# A nanobody against a Brevibacillus DUF2508 protein

The target is a DUF2508 family protein from Brevibacillus, and the sequence used may be a single domain of it. The site lies on helices and mixes hydrophobic side chains with polar and charged ones.

Target sequence: MIPRALRKLEFAKRGEQMKDLAQTLALLSDQEITLIRKVETCEAYLTIIFAYTEQEGHNYHLVAIEEIMKAVCALQCAWLTDLYHIRLEKAFITNRLQHERGVEQ

Starting nanobody (VHH) sequence: EVQLVESGGRLVRTGGSLRLSCAASGSTSSIFVMGWFRQAPGKEREVVALIHWRVGFTWHADFVKGRFTISRDNAKNTVYLQMNSLKPEDTAVYYCAAMTFSSLDDYWGQGTQVTVSS

Here is the predicted structure of the unmutated complex.
Amino acid sequence: MIPRALRKLEFAKRGEQMKDLAQTLALLSDQEITLIRKVETCEAYLTIIFAYTEQEGHNYHLVAIEEIMKAVCALQCAWLTDLYHIRLEKAFITNRLQHERGVEQ
Amino acid sequence: EVQLVESGGRLVRTGGSLRLSCAASGSTSSIFVMGWFRQAPGKEREVVALIHWRVGFTWHADFVKGRFTISRDNAKNTVYLQMNSLKPEDTAVYYCAAMTFSSLDDYWGQGTQVTVSS
Repeated sequence: MIPRALRKLEFAKRGEQMKDLAQTLALLSDQEITLIRKVETCEAYLTIIFAYTEQEGHNYHLVAIEEIMKAVCALQCAWLTDLYHIRLEKAFITNRLQHERGVEQ
Repeated sequence: EVQLVESGGRLVRTGGSLRLSCAASGSTSSIFVMGWFRQAPGKEREVVALIHWRVGFTWHADFVKGRFTISRDNAKNTVYLQMNSLKPEDTAVYYCAAMTFSSLDDYWGQGTQVTVSS
């Protein structure tokens, strides 16, 4: 009967959608890990530059030091923007997976 | 755990100004970045401005450059968004966000509504 065949197709289509969403979530999680490491790297170097500048900055051109720190911050902010977008997309997919699971129950 | 409370959102006319505030409380010592995001109805949330907490460097999205300014008061654990030359396109819920060193966990406020009328 058409209703039974449509139900079977709907279950198969939903199962395929769940696999696609799960694979996308895994890929985004790998990208998130990479972005986290990049942002942490920037913060570690900013910490070192800030500490060195407090201790030895009078031996160097202070405006150049400021420009170096601004460049690292700009790069960190760009990667933070990407990280936030990844996290928002992951939250959207996670919510869809939880909704689809609740419908099956 | 970090709690963020936004305030200052209201109705303003086109061309008007508004200042948003976000107070951080709880385990605030590990915060390294705070910022403002916004979400208009039916749109994705987007970053407006970020401030590096310890160093004080600021970043602003191109769509708000020259109009909005993020700032901080470290003594009060508070970040501000000064919004000038407001346009109807700026109408959105504005969210404060903070990020901590450990695992870069992000924390969000509940949002404050800004409405810009023509």

None of these binders has been made or assayed, so every structure and binding effect is a prediction. Residues are numbered sequentially along each chain, without an antibody numbering scheme. All mutations are in the nanobody, in its binding loops (CDRs) or framework.

## CDR1 and its neighboring loops

Q: What does Phe32 to Tyr, in CDR1, do to the starting design?

A: Predicted affinity falls sharply. Phe32 rests against target Val39 and Glu43, and the variant has no reliably modelled position on the target. Tyrosine adds only a hydroxyl, so this spot may lack the room or a polar partner for it.

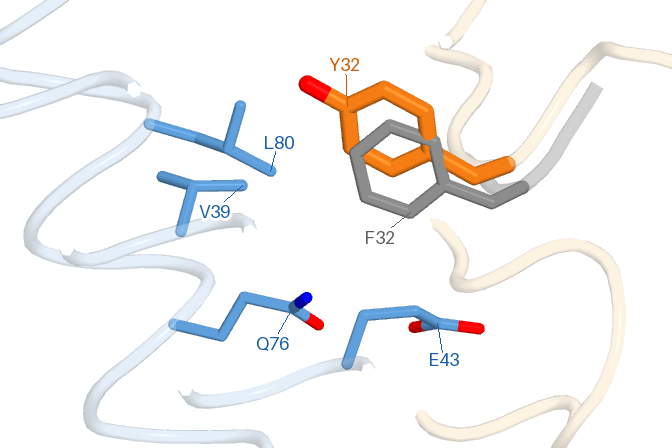
Phe32 to Tyr is shown with the old side chain in gray, the new one in orange, and target Val39, Glu43, Gln76 and Leu80 in blue. Dashes in these pictures mark polar contacts in a single prediction; only those that persist from model to model count as bonds in the text.

Q: How does Val33 to Asp in CDR1 fare together with Ser103 to Asn and Leu104 to Gln in CDR3?

A: The variant ranks lower than the start. Originally, Val33 meets target Leu80, Ser103 grazes target Arg87, and Leu104 covers target Ile36, Val39 and Glu40 while hydrogen bonding to Arg87 through the backbone. The new arrangement is uncertain. Putting polar groups on hydrophobic surfaces is a plausible cost, but no single mutation can be blamed.

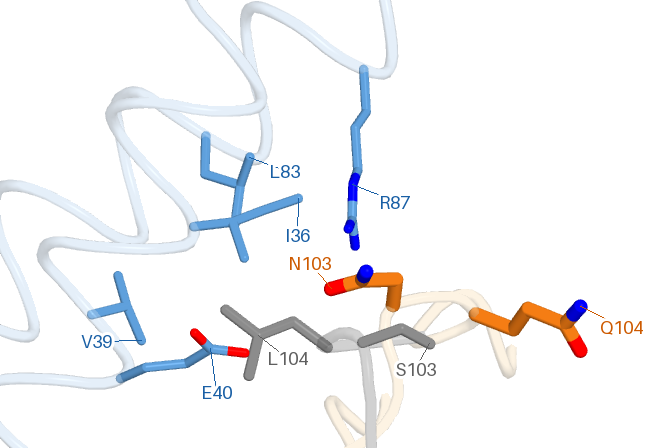
Leu104 to Gln and Ser103 to Asn are overlaid on the earlier pose, near target Ile36, Val39, Glu40 and Arg87.

## The CDR2 face

Q: What follows from His52 to Tyr?

A: A large predicted loss follows. His52 hydrogen bonds to target Glu43 and fits against target Leu46 and Cys73. The variant cannot be placed with confidence, perhaps because the longer ring cannot reproduce that compact fit.

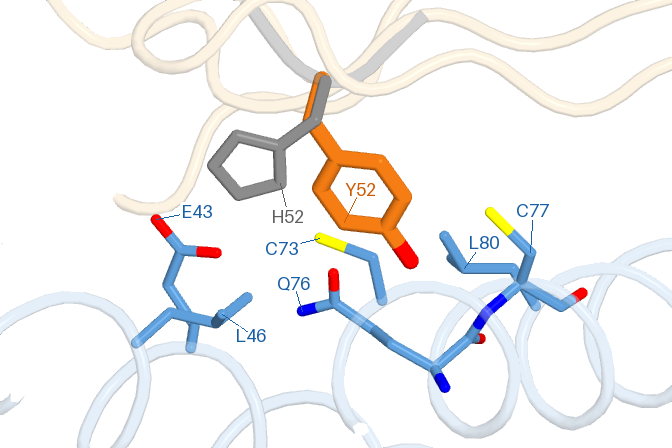
His52 to Tyr is overlaid on the earlier pose, among target Glu43, Leu46, Cys73 and Gln76.

Q: How does Phe57 to Leu compare with the start?

A: Predicted binding is much weaker. The Phe57 ring lies across target Met69, Lys70 and Cys73, while the leucine variant gives no dependable pose. Both residues are hydrophobic, which suggests that the broad, flat ring matters.

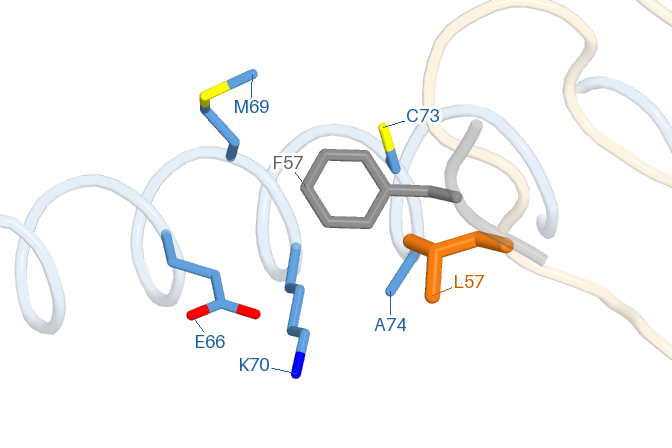
Phe57 to Leu appears beside target Met69, Lys70, Cys73 and Ala74.

## CDR3, alone and with CDR2

Q: What is the effect of Met99 to Leu in CDR3?

A: Predicted affinity falls. Met99 reaches a hydrophobic patch of target Leu80, Leu83 and Tyr84. Leucine's contacts are unresolved, but its branched side chain may adapt to the patch less well than flexible methionine.

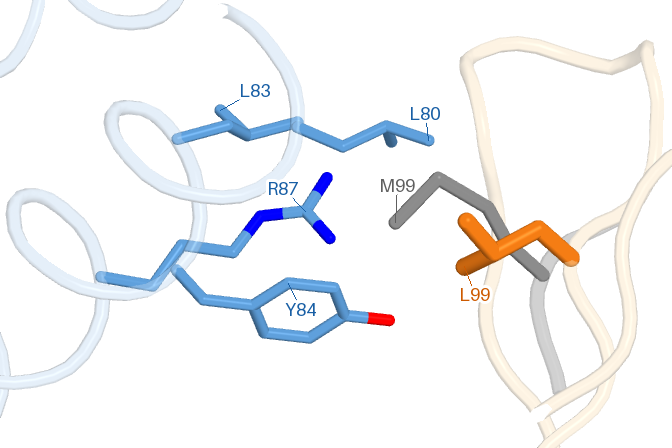
Met99 to Leu is drawn with target Leu80, Leu83, Tyr84 and Arg87.

Q: Where does Asp106 to Val, also in CDR3, rank?

A: It ranks lower than the start. Asp106 leans on target Tyr84 and forms a salt bridge with target Arg87. The variant's placement is unclear; valine gives up the charge and may be too small to offer anything in return.

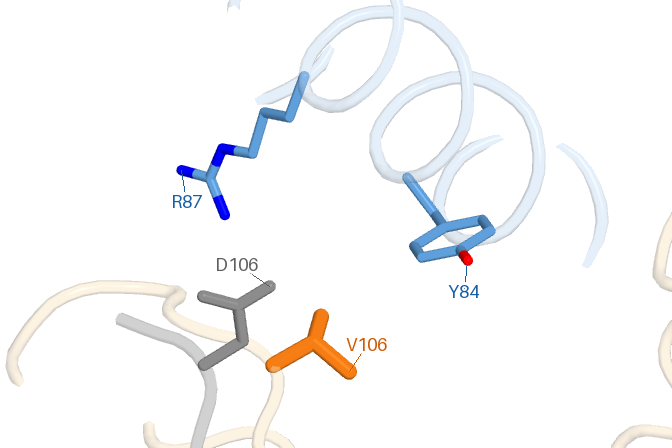
Asp106 to Val is shown near target Tyr84 and Arg87.

Q: What happens with His52 to Arg and Trp59 to Phe in CDR2, plus Asp105 to Phe in CDR3?

A: Predicted affinity drops steeply. The mutations replace the histidine bonded to target Glu43, shrink the ring on target Cys77, and remove a charge at the edge of target Arg87. No reliable pose emerges. Arginine may be too long for position 52, though the other mutations could contribute.

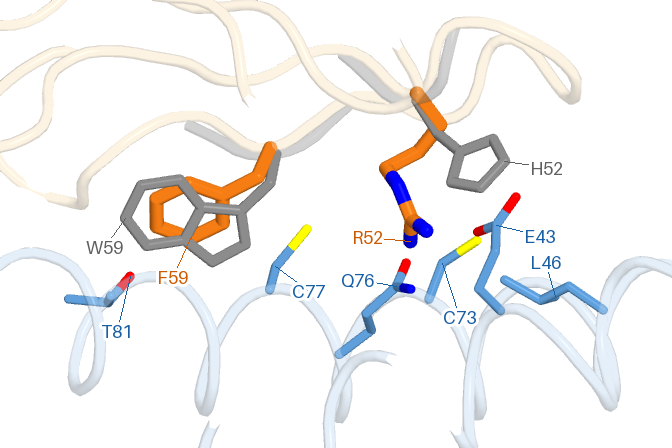
His52 to Arg and Trp59 to Phe are overlaid on the earlier pose, with target Glu43, Leu46, Cys73 and Cys77.

Q: What does Ala98 to Trp do at the base of CDR3?

A: It brings a predicted loss. Ala98 makes only glancing contact with target Tyr84, and the variant's contacts are too uncertain to explain the result. The bulky ring might disturb the loop itself.

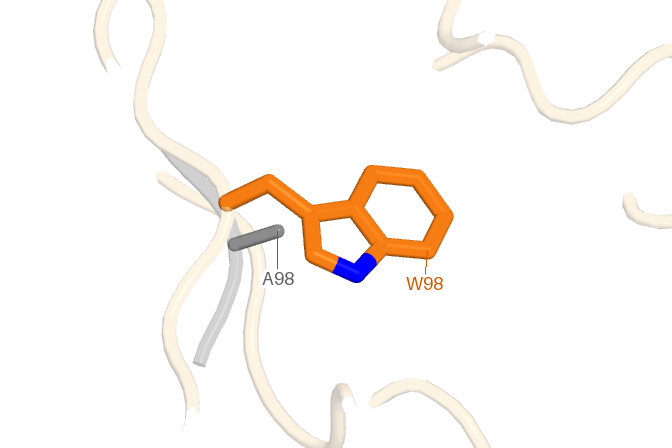
Ala98 to Trp is shown with no target residue close enough to draw.

Q: How does Phe101 to Arg, in CDR3, fare?

A: Predicted affinity rises. Phe101 sets a nonpolar ring against target Glu43. Arginine keeps that packing and adds a salt bridge to the carboxylate, the likely source of the gain. This variant becomes the best design so far, and Arg101 is carried forward.

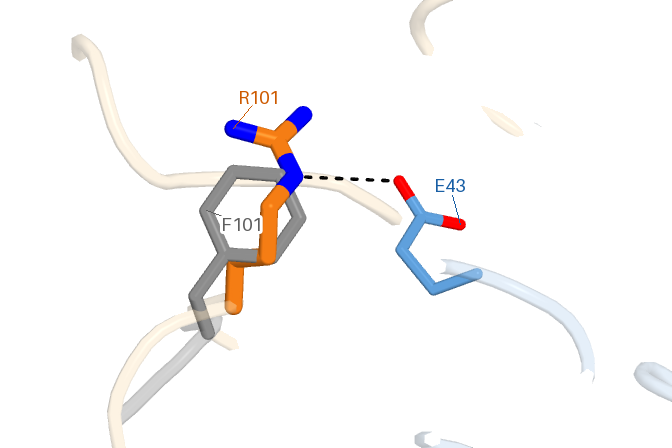
Phe101 to Arg is drawn beside target Glu43.

## Across the three loops

Q: What comes of combining Val33 to Ala, His52 to Asn and Met99 to Val?

A: The variant ranks far lower than the best design so far. Ala33 scarcely reaches target Leu80. Asn52 keeps the hydrogen bond that histidine makes to target Gln76 in this design, but loses target Glu43, Leu46 and Cys73. Val99 holds target Tyr84 and gives up Leu80 and Leu83.

Elsewhere, Phe57 loses its packing with target Lys70, as does Arg101 with target Glu43. Together, the smaller side chains appear to leave the interface underfilled.

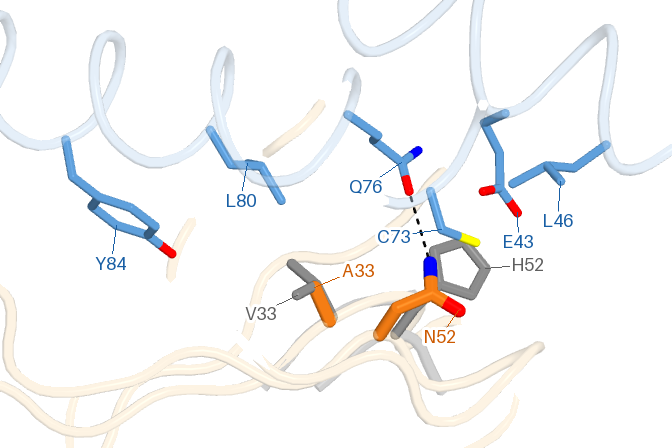
His52 to Asn and Val33 to Ala appear with target Glu43, Leu46, Cys73, Gln76 and Leu80.

Q: What about Val55 to Leu in CDR2, with Leu104 to Thr and Asp106 to Ser in CDR3?

A: The predicted loss is large. Beforehand, Val55 touches target Phe50 and Cys73, Leu104 covers target Ile36, Val39 and Glu40, and Asp106 pairs with target Arg87. Crowding at 55 or reduced contact at 104 and 106 could be responsible, but the effects cannot be separated and the new pose is uncertain.

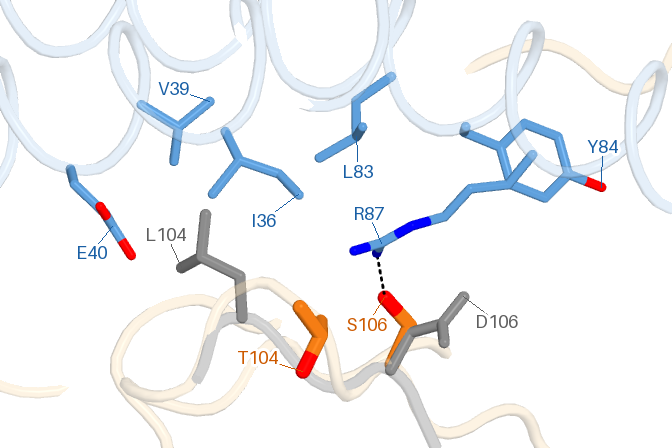
Leu104 to Thr and Asp106 to Ser are shown with target Ile36, Val39, Glu40, Tyr84 and Arg87.

## CDR2 around target Cys73 and Cys77

Q: How does His52 to Tyr fare with Arg101 in place?

A: Predicted binding is again much weaker. Here His52 hydrogen bonds to target Glu43 and Gln76 while touching Leu46 and Cys73, and tyrosine yields no trustworthy pose. The same result in both backgrounds points to a local need for histidine's size and bonding geometry.

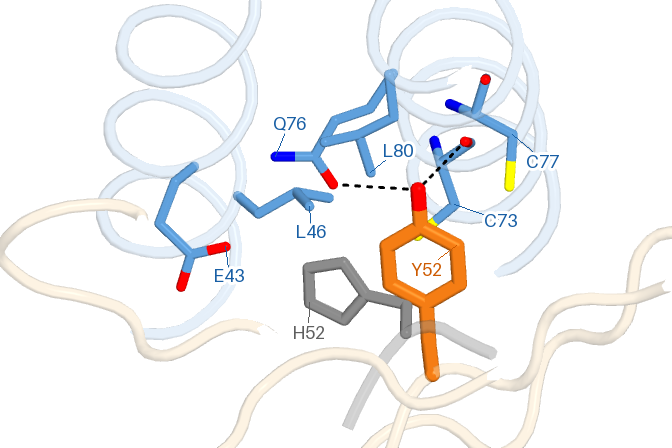
His52 to Tyr is drawn among target Glu43, Leu46, Cys73 and Gln76.

Q: What does Phe57 to Ile do?

A: Predicted affinity falls a long way. In the best design so far, Phe57 spans target Lys70, Cys73, Ala74 and Cys77, whereas isoleucine reaches only Lys70 and Cys73. As with leucine, a branched chain seems unable to cover the helix as a ring does.

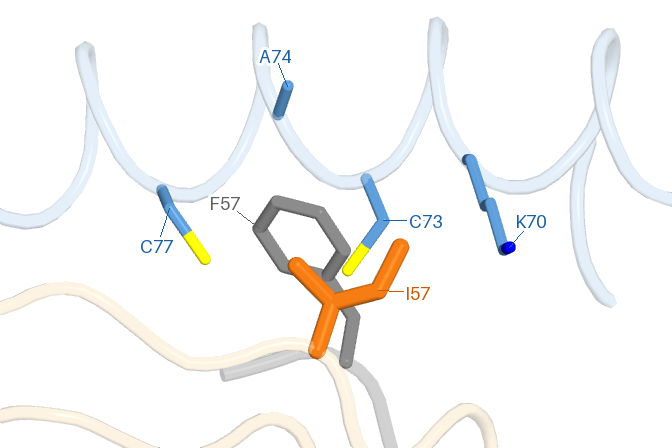
Phe57 to Ile appears against target Lys70, Cys73, Ala74 and Cys77.

Q: Where does Leu50 to Val rank?

A: It ranks far lower. Leu50 only brushes target Cys77, Leu80, Thr81 and Tyr84, and the variant cannot be placed reliably. Such light contacts do not explain so large an effect, though leucine may support neighboring binder side chains.

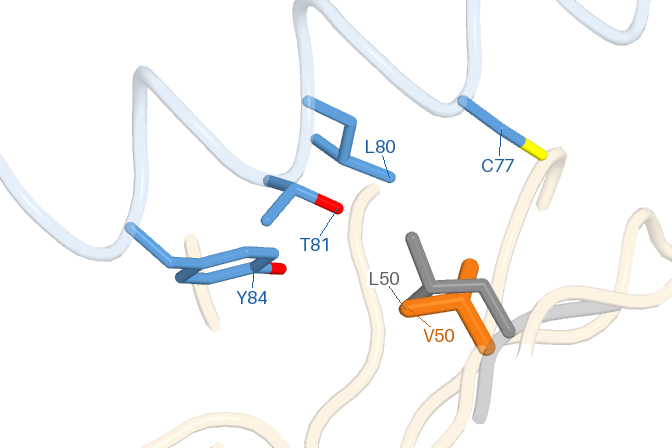
Leu50 to Val is shown near target Cys77, Leu80, Thr81 and Tyr84.

## Aromatic and charged positions in the loops

Q: What is the effect of Asp106 to Trp in CDR3?

A: Predicted binding is stronger. The salt bridge to target Arg87 disappears and tryptophan only skims target Tyr84, so its own contacts do not explain the gain.

Elsewhere, framework Arg45 gains a backbone hydrogen bond to target Tyr84, Leu50 settles on target Cys77, and Val55 reaches target Met69. In exchange, Arg45 leaves target Leu88, and Met99 leaves target Leu83 and Tyr84. The large ring may shift the fit in a way that valine does not. Trp106 joins Arg101 in the best design so far.

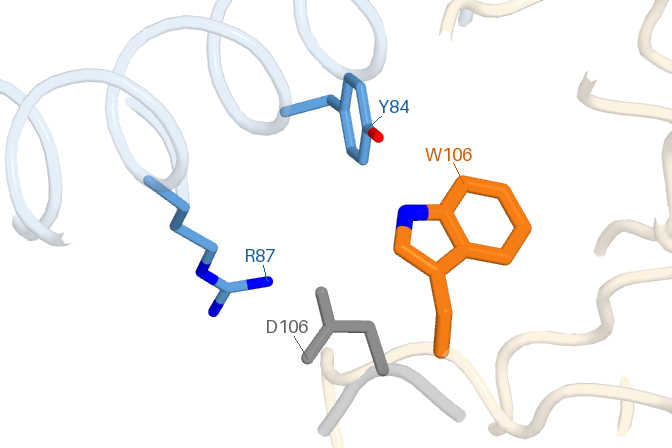
Asp106 to Trp is drawn with target Tyr84 and Arg87.

Q: What happens with Phe32 to Met in CDR1, plus Phe57 to Tyr and Trp59 to Tyr in CDR2?

A: The combination gives a predicted gain. Met32 retains phenylalanine's contacts with target Val39, Glu43 and Gln76 and adds Leu80. Tyr57 covers the same target residues as Phe57, while Tyr59 keeps target Cys77 and loses Thr81. Methionine's flexibility may help, but the credit belongs to the group, and all three mutations are carried forward.

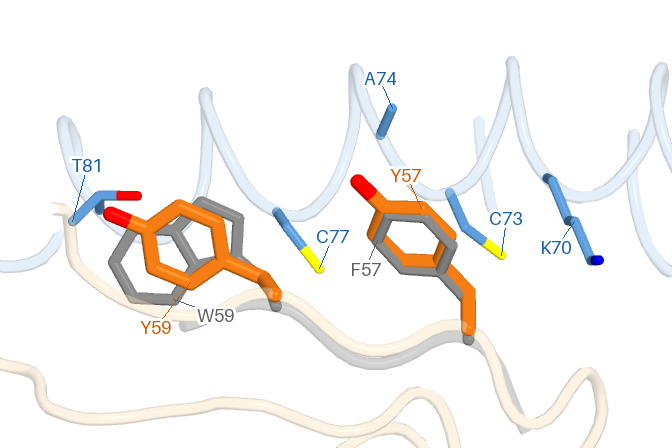
Phe57 to Tyr and Trp59 to Tyr appear along target Lys70, Cys73, Ala74, Cys77 and Thr81.

Q: What happens with Tyr57 to Ile in CDR2, plus Arg101 to Tyr and Asp105 to Gln in CDR3?

A: Predicted affinity falls sharply, and the mutations are not kept. In the best design so far, Tyr57 spans target Lys70, Cys73, Ala74 and Cys77, while Arg101 and Asp105 form salt bridges with target Glu43 and Arg87, respectively. The variant has no dependable pose. Losing the ring at 57 and both charges probably matters, in unknown shares.

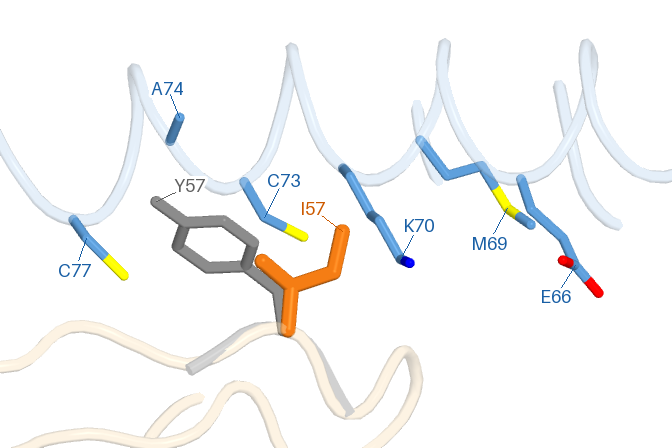
Tyr57 to Ile is overlaid on the earlier pose, beside target Lys70, Cys73, Ala74 and Cys77.

## The whole interface

The best design overall carries Phe32 to Met, Phe57 to Tyr, Trp59 to Tyr, Phe101 to Arg and Asp106 to Trp. It ranks far higher than the start, and its interface is predicted with confidence.

Final sequence: EVQLVESGGRLVRTGGSLRLSCAASGSTSSIMVMGWFRQAPGKEREVVALIHWRVGYTYHADFVKGRFTISRDNAKNTVYLQMNSLKPEDTAVYYCAAMTRSSLDWYWGQGTQVTVSS

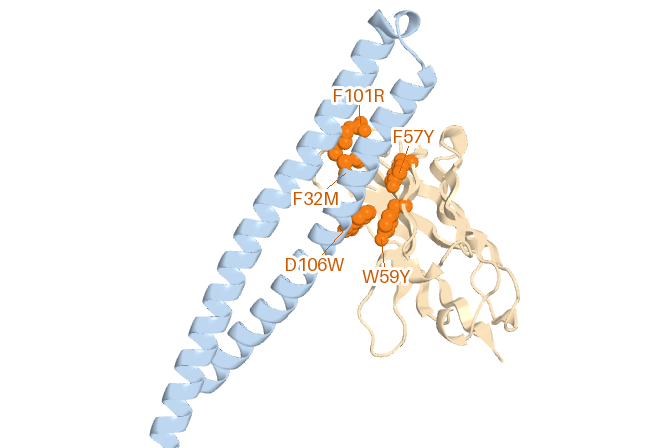
The final complex shows the target in pale blue and the binder in pale orange, with side chains that differ from the start as orange spheres.

## What this target wants from a binder

The predictions favor polar and positive partners around target Glu43: a hydrogen bond from binder His52 and salt bridges from Arg54 and Arg101. Every variant that replaces His52 ranks far lower, although only tyrosine is tried alone.

Along the target helix from Lys70 to Cys77, they favor an aromatic ring at binder position 57, either phenylalanine or tyrosine. Hydrophobic binder residues Met32, Val33, Leu50, Met99 and Leu104 cover the surface around target Val39, Cys77 and Leu80, while framework Phe37 and Trp108 meet target Tyr84. At binder position 106, tryptophan is preferred to aspartate, and in the final design Asp105 pairs with target Arg87.

In the binder, the predictions disfavor tyrosine at 32 or 52, leucine or isoleucine at 57, valine at 50 or 106, leucine at 99 and tryptophan at 98. Smaller or more polar residues at 33 and 104 also look unfavorable, though that evidence comes only from combined mutations.